# Binder substitutions against a Micrococcaceae polyketide cyclase/dehydrase/lipid transport protein

The target is a polyketide cyclase/dehydrase/lipid transport protein from Micrococcaceae.

Target sequence: MRTLTMDLPEDWVRYPVDGFHLVATAPVTESAERMLTDGLQPGGPLPEPELAPNIVATTYAGEPAGLCGLNRLYVVEDVTCTVGGYPARRMDLTRWTGRNNIFTRRWLVQEALAEGRATLEISASCLISDYEHFTAVFDAAIASARFAPDEVPAESAPLRAVA

Starting minibinder: MIEINGIKVKEKIDREYKDEDGNKVIETTFVLDFPDIDDKYEPHLIEKFFYDKKTGKLLNTELDVYFYKKN

Predicted starting complex, target first:
């Protein structure tokens, strides 16, 4: 895959993570304080890591075949679209982790390999309670997405396939 | 630190369970190396792959970033 770029709010933080085209989160201070207040109710379960509003992009081997029956996962929408001028599939999902109700909007761009298919996934997630705010951010980011010719990343990102 | 397909992975966790339709699922979780740049919060990047045990087909993925409060 080529280098992926997209516009993000100026206060979002980008993290260099090997094997990922993009790892970015909303500012820690605002998001963490809201999550901590909601997560520390009297009599509640022990504190757990808080979900950061985030956008993550990576490539892996295979193509998600379906979502039927998976634990506490609900497909809200599944449509064809374009990302940076390429055919794509957009899926809106909700899932319950036992503590948090998470909304994910993800885009899937497929590439054929000699041994099968590879997927570029762009996954944008937030808590359901923050849906209206962050989906506007996610959609703006995707609308700005560009794939540039790459000097090095035509080296396929290492594919995380499990045996 | 574990290296899988050229990517450094802090931890790989496998779970097996039955989904709501009774199909066996292998859930593989990768906890990925992530730069620690905040003195209050440690971010975690979690990547999960869900496979049908019988067929080996990829069912779904999850890509999450969590903040864990530092003690």
């Amino acid at each position: 895959m080529r280098t992926l770029t997209m516009d993000l709010p100026e206060d979002w933080v980008r993290y260099p993570v090997d094997g990922f085209h993009l790892v970015a989160t909303a500012p820690v201070t605002e998001s963490a304080e809201r999550m901590l207040t909601d997560g520390l109710q009297p009599g509640g379960p022990l504190p757990e890591p808080e979900l950061a509003p985030n956008i993550v992009a990576t490539t892996y081997a295979g193509e998600p075949a379906g979502l039927c029956g998976l634990n506490r996962l609900y497909v809200v929408e599944d449509v064809t679209c374009t990302v940076g001028g390429y055919p794509a599939r957009r899926m809106d999902l909700t899932r319950w982790t036992g503590r948090n109700n998470i909304f994910t909007r993800r885009w899937l761009v497929q590439e054929a390999l000699a041994e099968g298919r590879a997927t570029l996934e762009i996954s944008a997630s937030c808590l359901i309670s923050d849906y209206e705010h962050f989906t506007a951010v996610f959609d703006a980011a995707i609308a700005s997405a560009r794939f540039a010719p790459d000097e090095v990343p035509a080296e396929s990102a290492p594919l995380r396939a499990v045996a | 630190m574990i290296e899988i397909n050229g990517i450094k992975v802090k931890e790989k966790i496998d779970r097996e369970y039955k989904d709501e339709d009774g199909n066996k699922v292998i859930e593989t979780t990768f906890v990925l190396d992530f730069p620690d740049i905040d003195d209050k919060y440690e971010p975690h990047l979690i990547e999960k792959f869900f496979y049908d045990k019988k067929t080996g087909k990829l069912l779904n993925t999850e890509l999450d970033v969590y903040f864990y409060k530092k003690n």

All structures and binding effects here are model predictions, and experiments might show something different.

## Variant 1

What happens when binder asparagine 60 changes to serine and valine 65 to phenylalanine?

Predicted binding is much weaker, so the starting design remains the baseline, the best design so far. In it, Asn60 hydrogen-bonds to target Arg106, while Val65 rests against target Thr25, Ala52 and Asn54 and pairs its backbone with Ala52. The variant cannot be placed reliably on the target, so crowding by the new ring is only a guess.

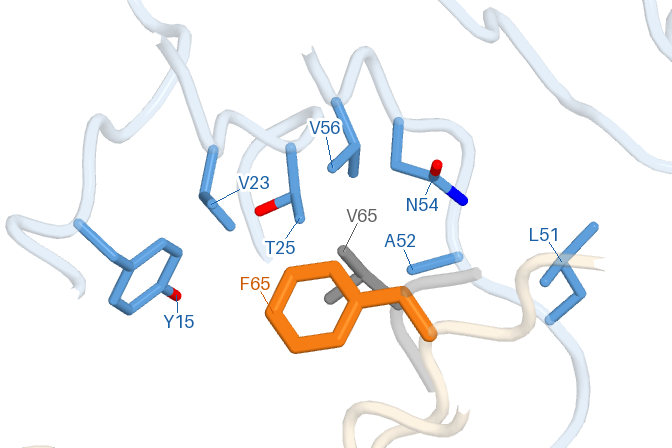
Valine 65 to phenylalanine near target Thr25, Ala52 and Asn54, with the old side chain gray, the new one orange and target residues blue. Here and below, any dashes link polar atoms that lie close in one sampled model; the description keeps to bonds found in a majority of the models.

## Variant 2

How does the binder fare with asparagine 5 to glutamine and leucine 45 to valine?

Predicted binding is much weaker. Loop residue 5 loses its hydrogen bond to the backbone of target Leu159. Strand residue 45 keeps target Phe20 but loses Val56, plausibly because valine is shorter. Either loss could matter.

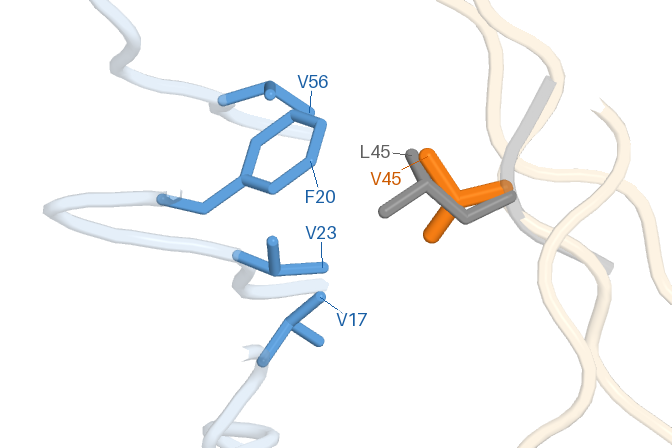
Leucine 45 to valine near target Phe20 and Val56.

## Variant 3

What follows from leucine 32 to phenylalanine and leucine 63 to methionine?

Predicted binding is stronger, and this becomes the baseline. Phe32 adds target Val17 to the existing Phe20 contact. Met63 keeps target Val56, Thr58, Glu121 and Ser123 and also reaches Tyr60. Both strand positions may benefit from nonpolar side chains with more reach, though their contributions cannot be separated.

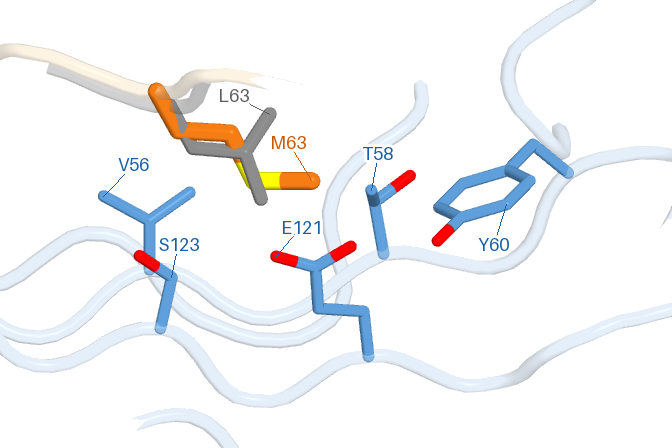
Leucine 63 to methionine among target Val56, Thr58, Tyr60, Glu121 and Ser123.

## Variant 4

What is the effect of isoleucine 7 to serine and phenylalanine 67 to leucine?

Predicted binding is weaker. Ser7 gives up isoleucine's contacts with target Asp18 and Gly19. Leu67, in the binder's last strand, retains target Val28 and Ala52 but loses Thr25 and the backbone hydrogen bond to Glu50. The smaller side chains probably cover less surface.

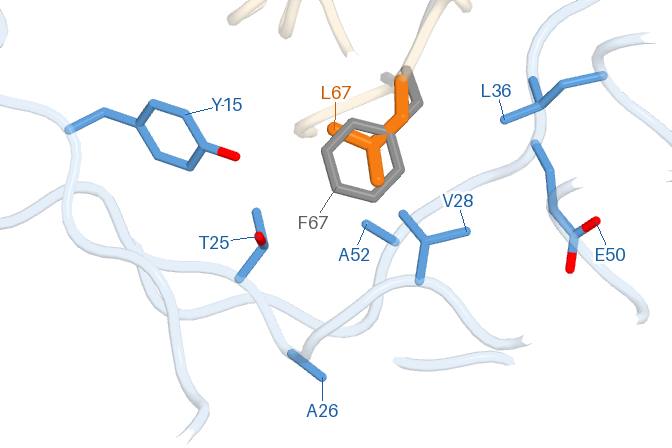
Phenylalanine 67 to leucine near target Thr25, Val28, Glu50 and Ala52.

## Variant 5

How do leucine 58 to glutamine and leucine 59 to phenylalanine affect the binder?

Predicted binding is about the same, and the baseline stays. Loop residue Gln58 keeps target Tyr60 and the backbone bond to Ala65 but loses Glu63 and Pro64. Phe59 settles against target Leu70, where leucine only grazed the neighboring loop. The binder also shifts, and gains may offset losses.

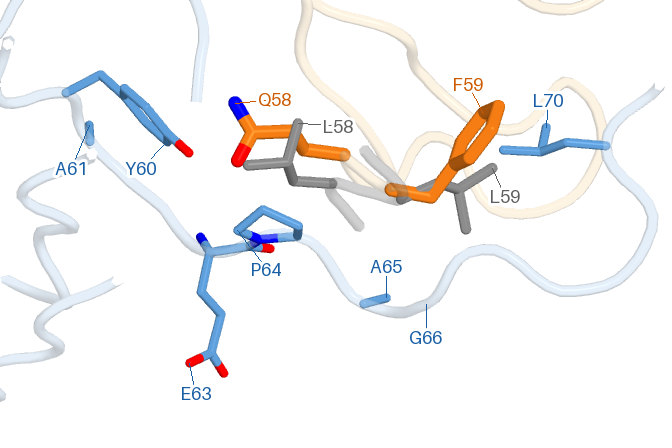
Leucine 58 to glutamine and leucine 59 to phenylalanine near target Tyr60, Ala65 and Leu70.

## Variant 6

What comes of asparagine 5 to glycine and methionine 63 to phenylalanine?

The model predicts stronger binding, and both substitutions enter the baseline. Position 5 only brushes the target before and after. Phe63 loses target Tyr60 but keeps Val56, Thr58, Glu121 and Ser123. A rigid ring may fill this strand surface better, or glycine may relax the binder's loop; the contacts alone do not explain the gain.

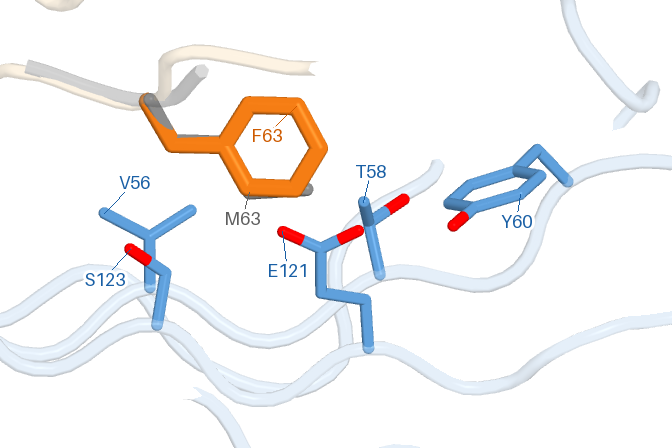
Methionine 63 to phenylalanine among target Val56, Thr58, Tyr60, Glu121 and Ser123.

## Variant 7

What happens with isoleucine 7 to serine and lysine 8 to phenylalanine?

Predicted binding is weaker. Position 7 trades packing against target Asp18 and Pro158 for a hydrogen bond to the Pro16 backbone, while neither residue at 8 holds a lasting contact. Binder Phe30 and Glu47 also lose packing against target Arg160. New polar bonds from the binder's first residues apparently do not compensate.

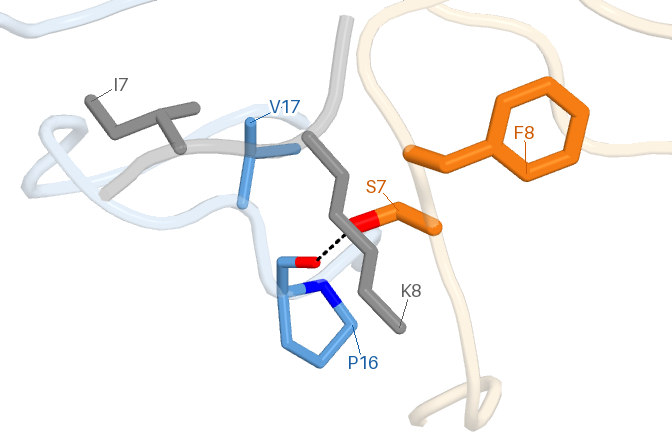
Isoleucine 7 to serine and lysine 8 to phenylalanine near target Pro16 and Val17, with the old binder laid onto the new pose.

## Variant 8

How does the design respond to tyrosine 41 to alanine and lysine 69 to glutamate?

Binding is predicted to be much weaker. Tyr41 spans target Val28 and the helix residues Glu33 and Leu36, whereas alanine reaches only Val28. Glu69 gains target Leu36, where lysine merely skimmed Thr37 and Leu40. Losing the ring is a plausible cause, but the charge reversal may contribute.

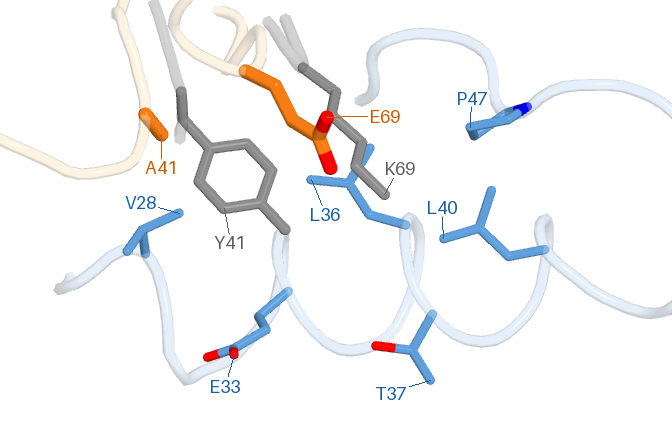
Tyrosine 41 to alanine and lysine 69 to glutamate near target Val28, Glu33 and Leu36.

## Variant 9

What do methionine 1 to glycine and lysine 8 to phenylalanine do?

Predicted binding is weaker. Neither position touches the target consistently, before or after, and the small rearrangements elsewhere offer no clear explanation.

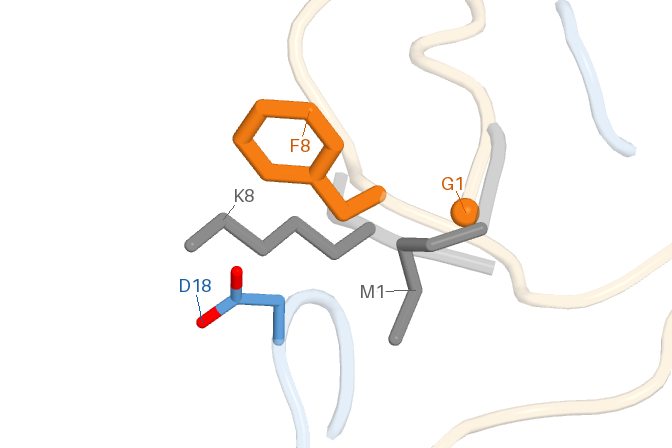
Lysine 8 to phenylalanine and methionine 1 to glycine, shown with target Asp18.

## Variant 10

What results from lysine 8 to phenylalanine and asparagine 60 to aspartate?

Predicted binding is essentially unchanged, and the baseline is kept. Phe8 again has no lasting contact. Asp60 replaces a hydrogen bond to target Arg106 with a salt bridge, and its packing moves from Cys68 to Leu70. The cost of stripping water from a charged group may cancel the added attraction.

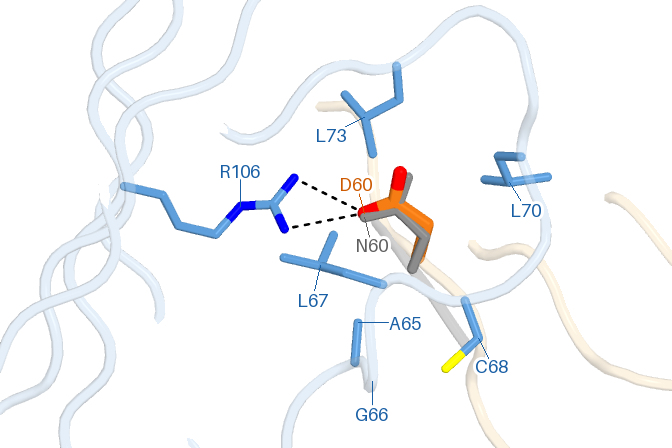
Asparagine 60 to aspartate near target Cys68, Leu70 and Arg106.

## Variant 11

How does the binder do with phenylalanine 63 to leucine and phenylalanine 67 to tyrosine?

Predicted binding is much weaker. Leu63 loses target Thr58. Tyr67 gains a hydrogen bond to the backbone of target Ala26 and a contact with Leu36, but loses Thr25. Poorer filling at 63 would fit the earlier variants, although the hydroxyl at 67 may also be hard to accommodate.

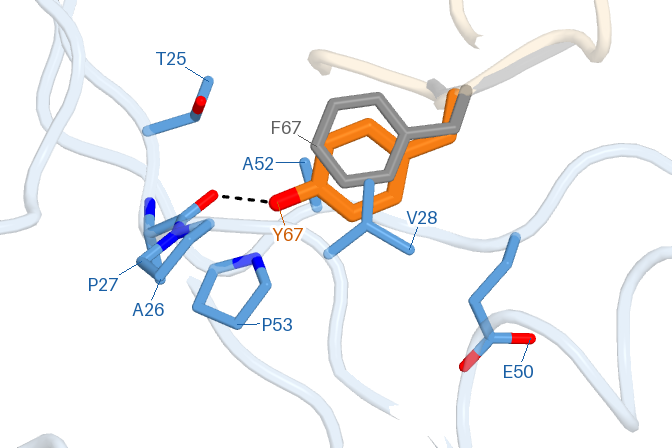
Phenylalanine 67 to tyrosine near target Thr25, Ala26, Val28 and Ala52.

## Variant 12

What follows from glutamate 47 to histidine and tyrosine 66 to asparagine?

The prediction is weaker binding. Glu47 packs against target Phe20 and forms a salt bridge with Arg160; histidine, usually neutral, loses the bridge and hardly reaches the surface. Tyr66 lies along target Pro49, Glu50 and Leu51, while asparagine keeps only Pro49. Both strand substitutions could be costly.

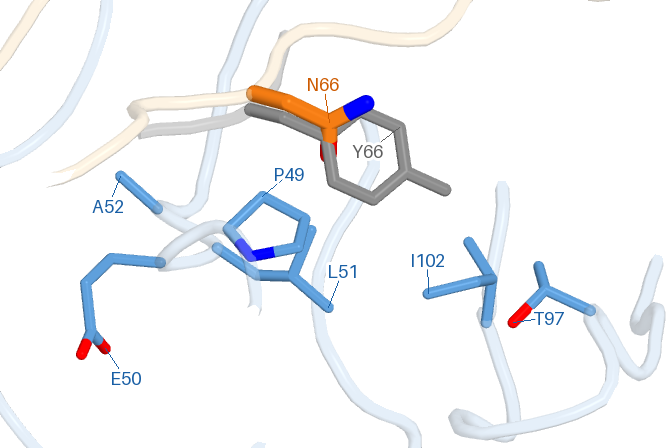
Tyrosine 66 to asparagine near target Pro49, Glu50 and Leu51.

## Variant 13

What is the effect of leucine 45 to valine and phenylalanine 49 to aspartate?

Predicted binding is weaker. The binder shifts, and Val45 keeps target Phe20 but exchanges Val23 and Val56 for Val17. Phe49 packs against target Tyr60 and Arg160, whereas aspartate only grazes the arginine. An opposite charge nearby seems a poor replacement for the ring, though the valine may share responsibility.

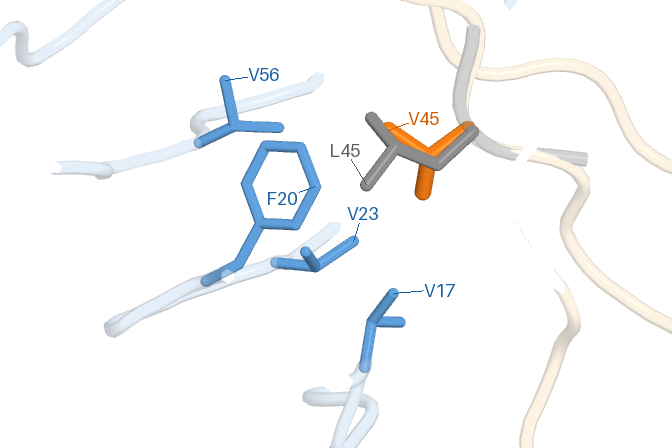
Leucine 45 to valine near target Val17, Phe20, Val23 and Val56.

## Variant 14

What happens with phenylalanine 49 to tyrosine and phenylalanine 67 to leucine?

Predicted binding comes out weaker. Tyr49 keeps target Tyr60 and Arg160 and adds Val162. Leu67 retains only target Ala52, losing Thr25, Val28 and the backbone bond to Glu50. The resemblance to variant 4 points toward position 67 without isolating it.

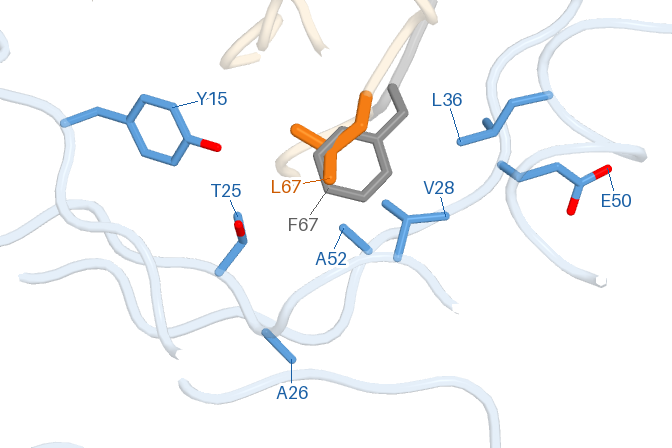
Phenylalanine 67 to leucine near target Thr25, Val28, Glu50 and Ala52.

## Variant 15

How do leucine 58 to tyrosine and glutamate 62 to glutamine affect the design?

Predicted binding is much weaker. Tyr58 keeps target Tyr60 and moves from Ala65 to Glu63 and Pro64, losing the backbone bond to Gly66. Gln62, in the last strand, still touches target Arg95 but cannot form glutamate's salt bridge. Either lost polar interaction could account for the drop.

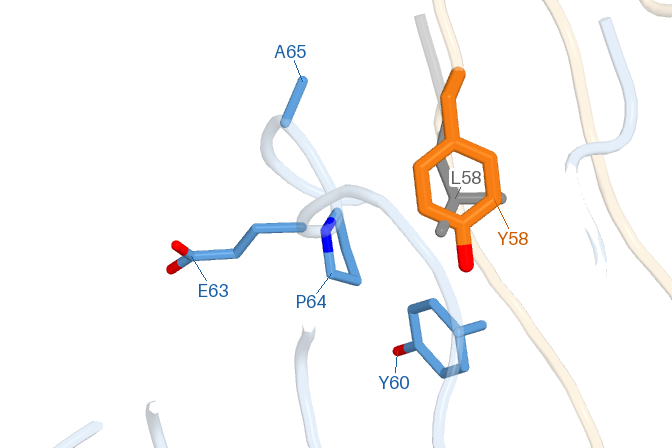
Leucine 58 to tyrosine near target Tyr60, Glu63, Pro64 and Ala65.

## Variant 16

What comes of glutamate 20 to proline and leucine 45 to isoleucine?

Much weaker binding is predicted. Loop residue 20 loses its hydrogen bond and most of its contact with target Asn71, and proline may strain the backbone. Ile45 keeps target Phe20 and Val23 but swaps Val56 for Val17. Like valine, it branches close to the backbone, which may suit this patch poorly.

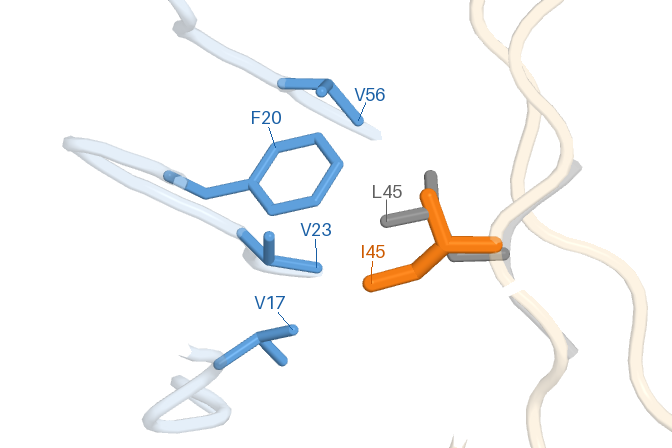
Leucine 45 to isoleucine near target Val17, Phe20, Val23 and Val56.

## Variant 17

What results from leucine 59 to phenylalanine and glutamate 62 to arginine?

Predicted binding is much weaker. Phe59 keeps target Cys68 and adds Leu70, while Arg62 replaces the salt bridge to target Arg95 with a positive charge beside it. Since variant 5 tolerates Phe59, repulsion is the likelier cause.

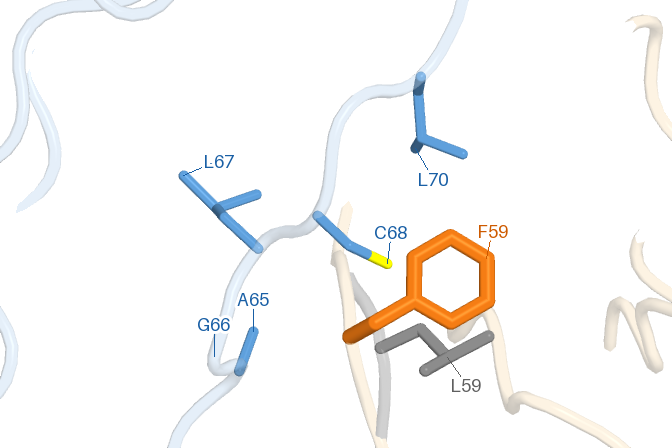
Leucine 59 to phenylalanine near target Cys68 and Leu70.

## What the predictions favor

The best design is variant 6, with much stronger predicted binding than the start. Its net substitutions are asparagine 5 to glycine, leucine 32 to phenylalanine and leucine 63 to phenylalanine.

Final sequence: MIEIGGIKVKEKIDREYKDEDGNKVIETTFVFDFPDIDDKYEPHLIEKFFYDKKTGKLLNTEFDVYFYKKN

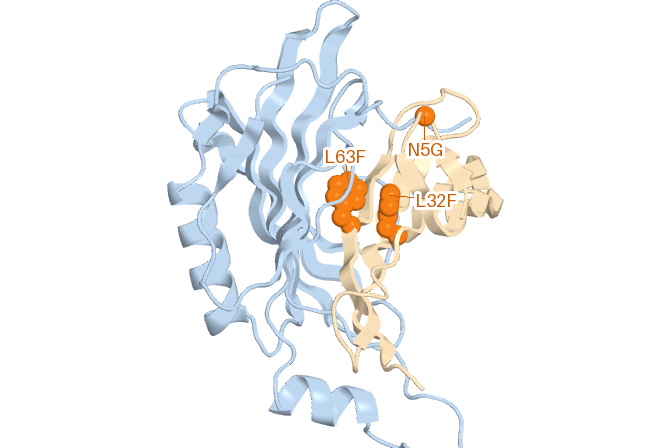
The final complex, with the target pale blue, the binder pale orange and side chains that differ from the start as orange spheres.

Because substitutions come in pairs, preferences at single positions are inferences. The predictions favor broad nonpolar coverage: binder Phe32 over target Val17 and Phe20, Leu45 reaching target Val56, and Phe63 on target Val56 and Thr58. They also favor keeping Ile7 and the rings of binder Tyr41, Phe49, Tyr66 and Phe67. Binder Val65 and Phe67 anchor the last strand through backbone bonds to target Ala52 and Glu50.

The target's arginines appear to want polar partners: binder Glu47 for Arg160, Glu62 and Asp64 for Arg95, and asparagine or aspartate at 60 for Arg106.

The predictions argue against shrinking the aromatic side chains, putting valine or isoleucine at 45, and removing or reversing the charge at 62. Phenylalanine at 65, tyrosine at 58 or 67, and proline at 20 also warrant caution, as each appears only in a variant with much weaker predicted binding.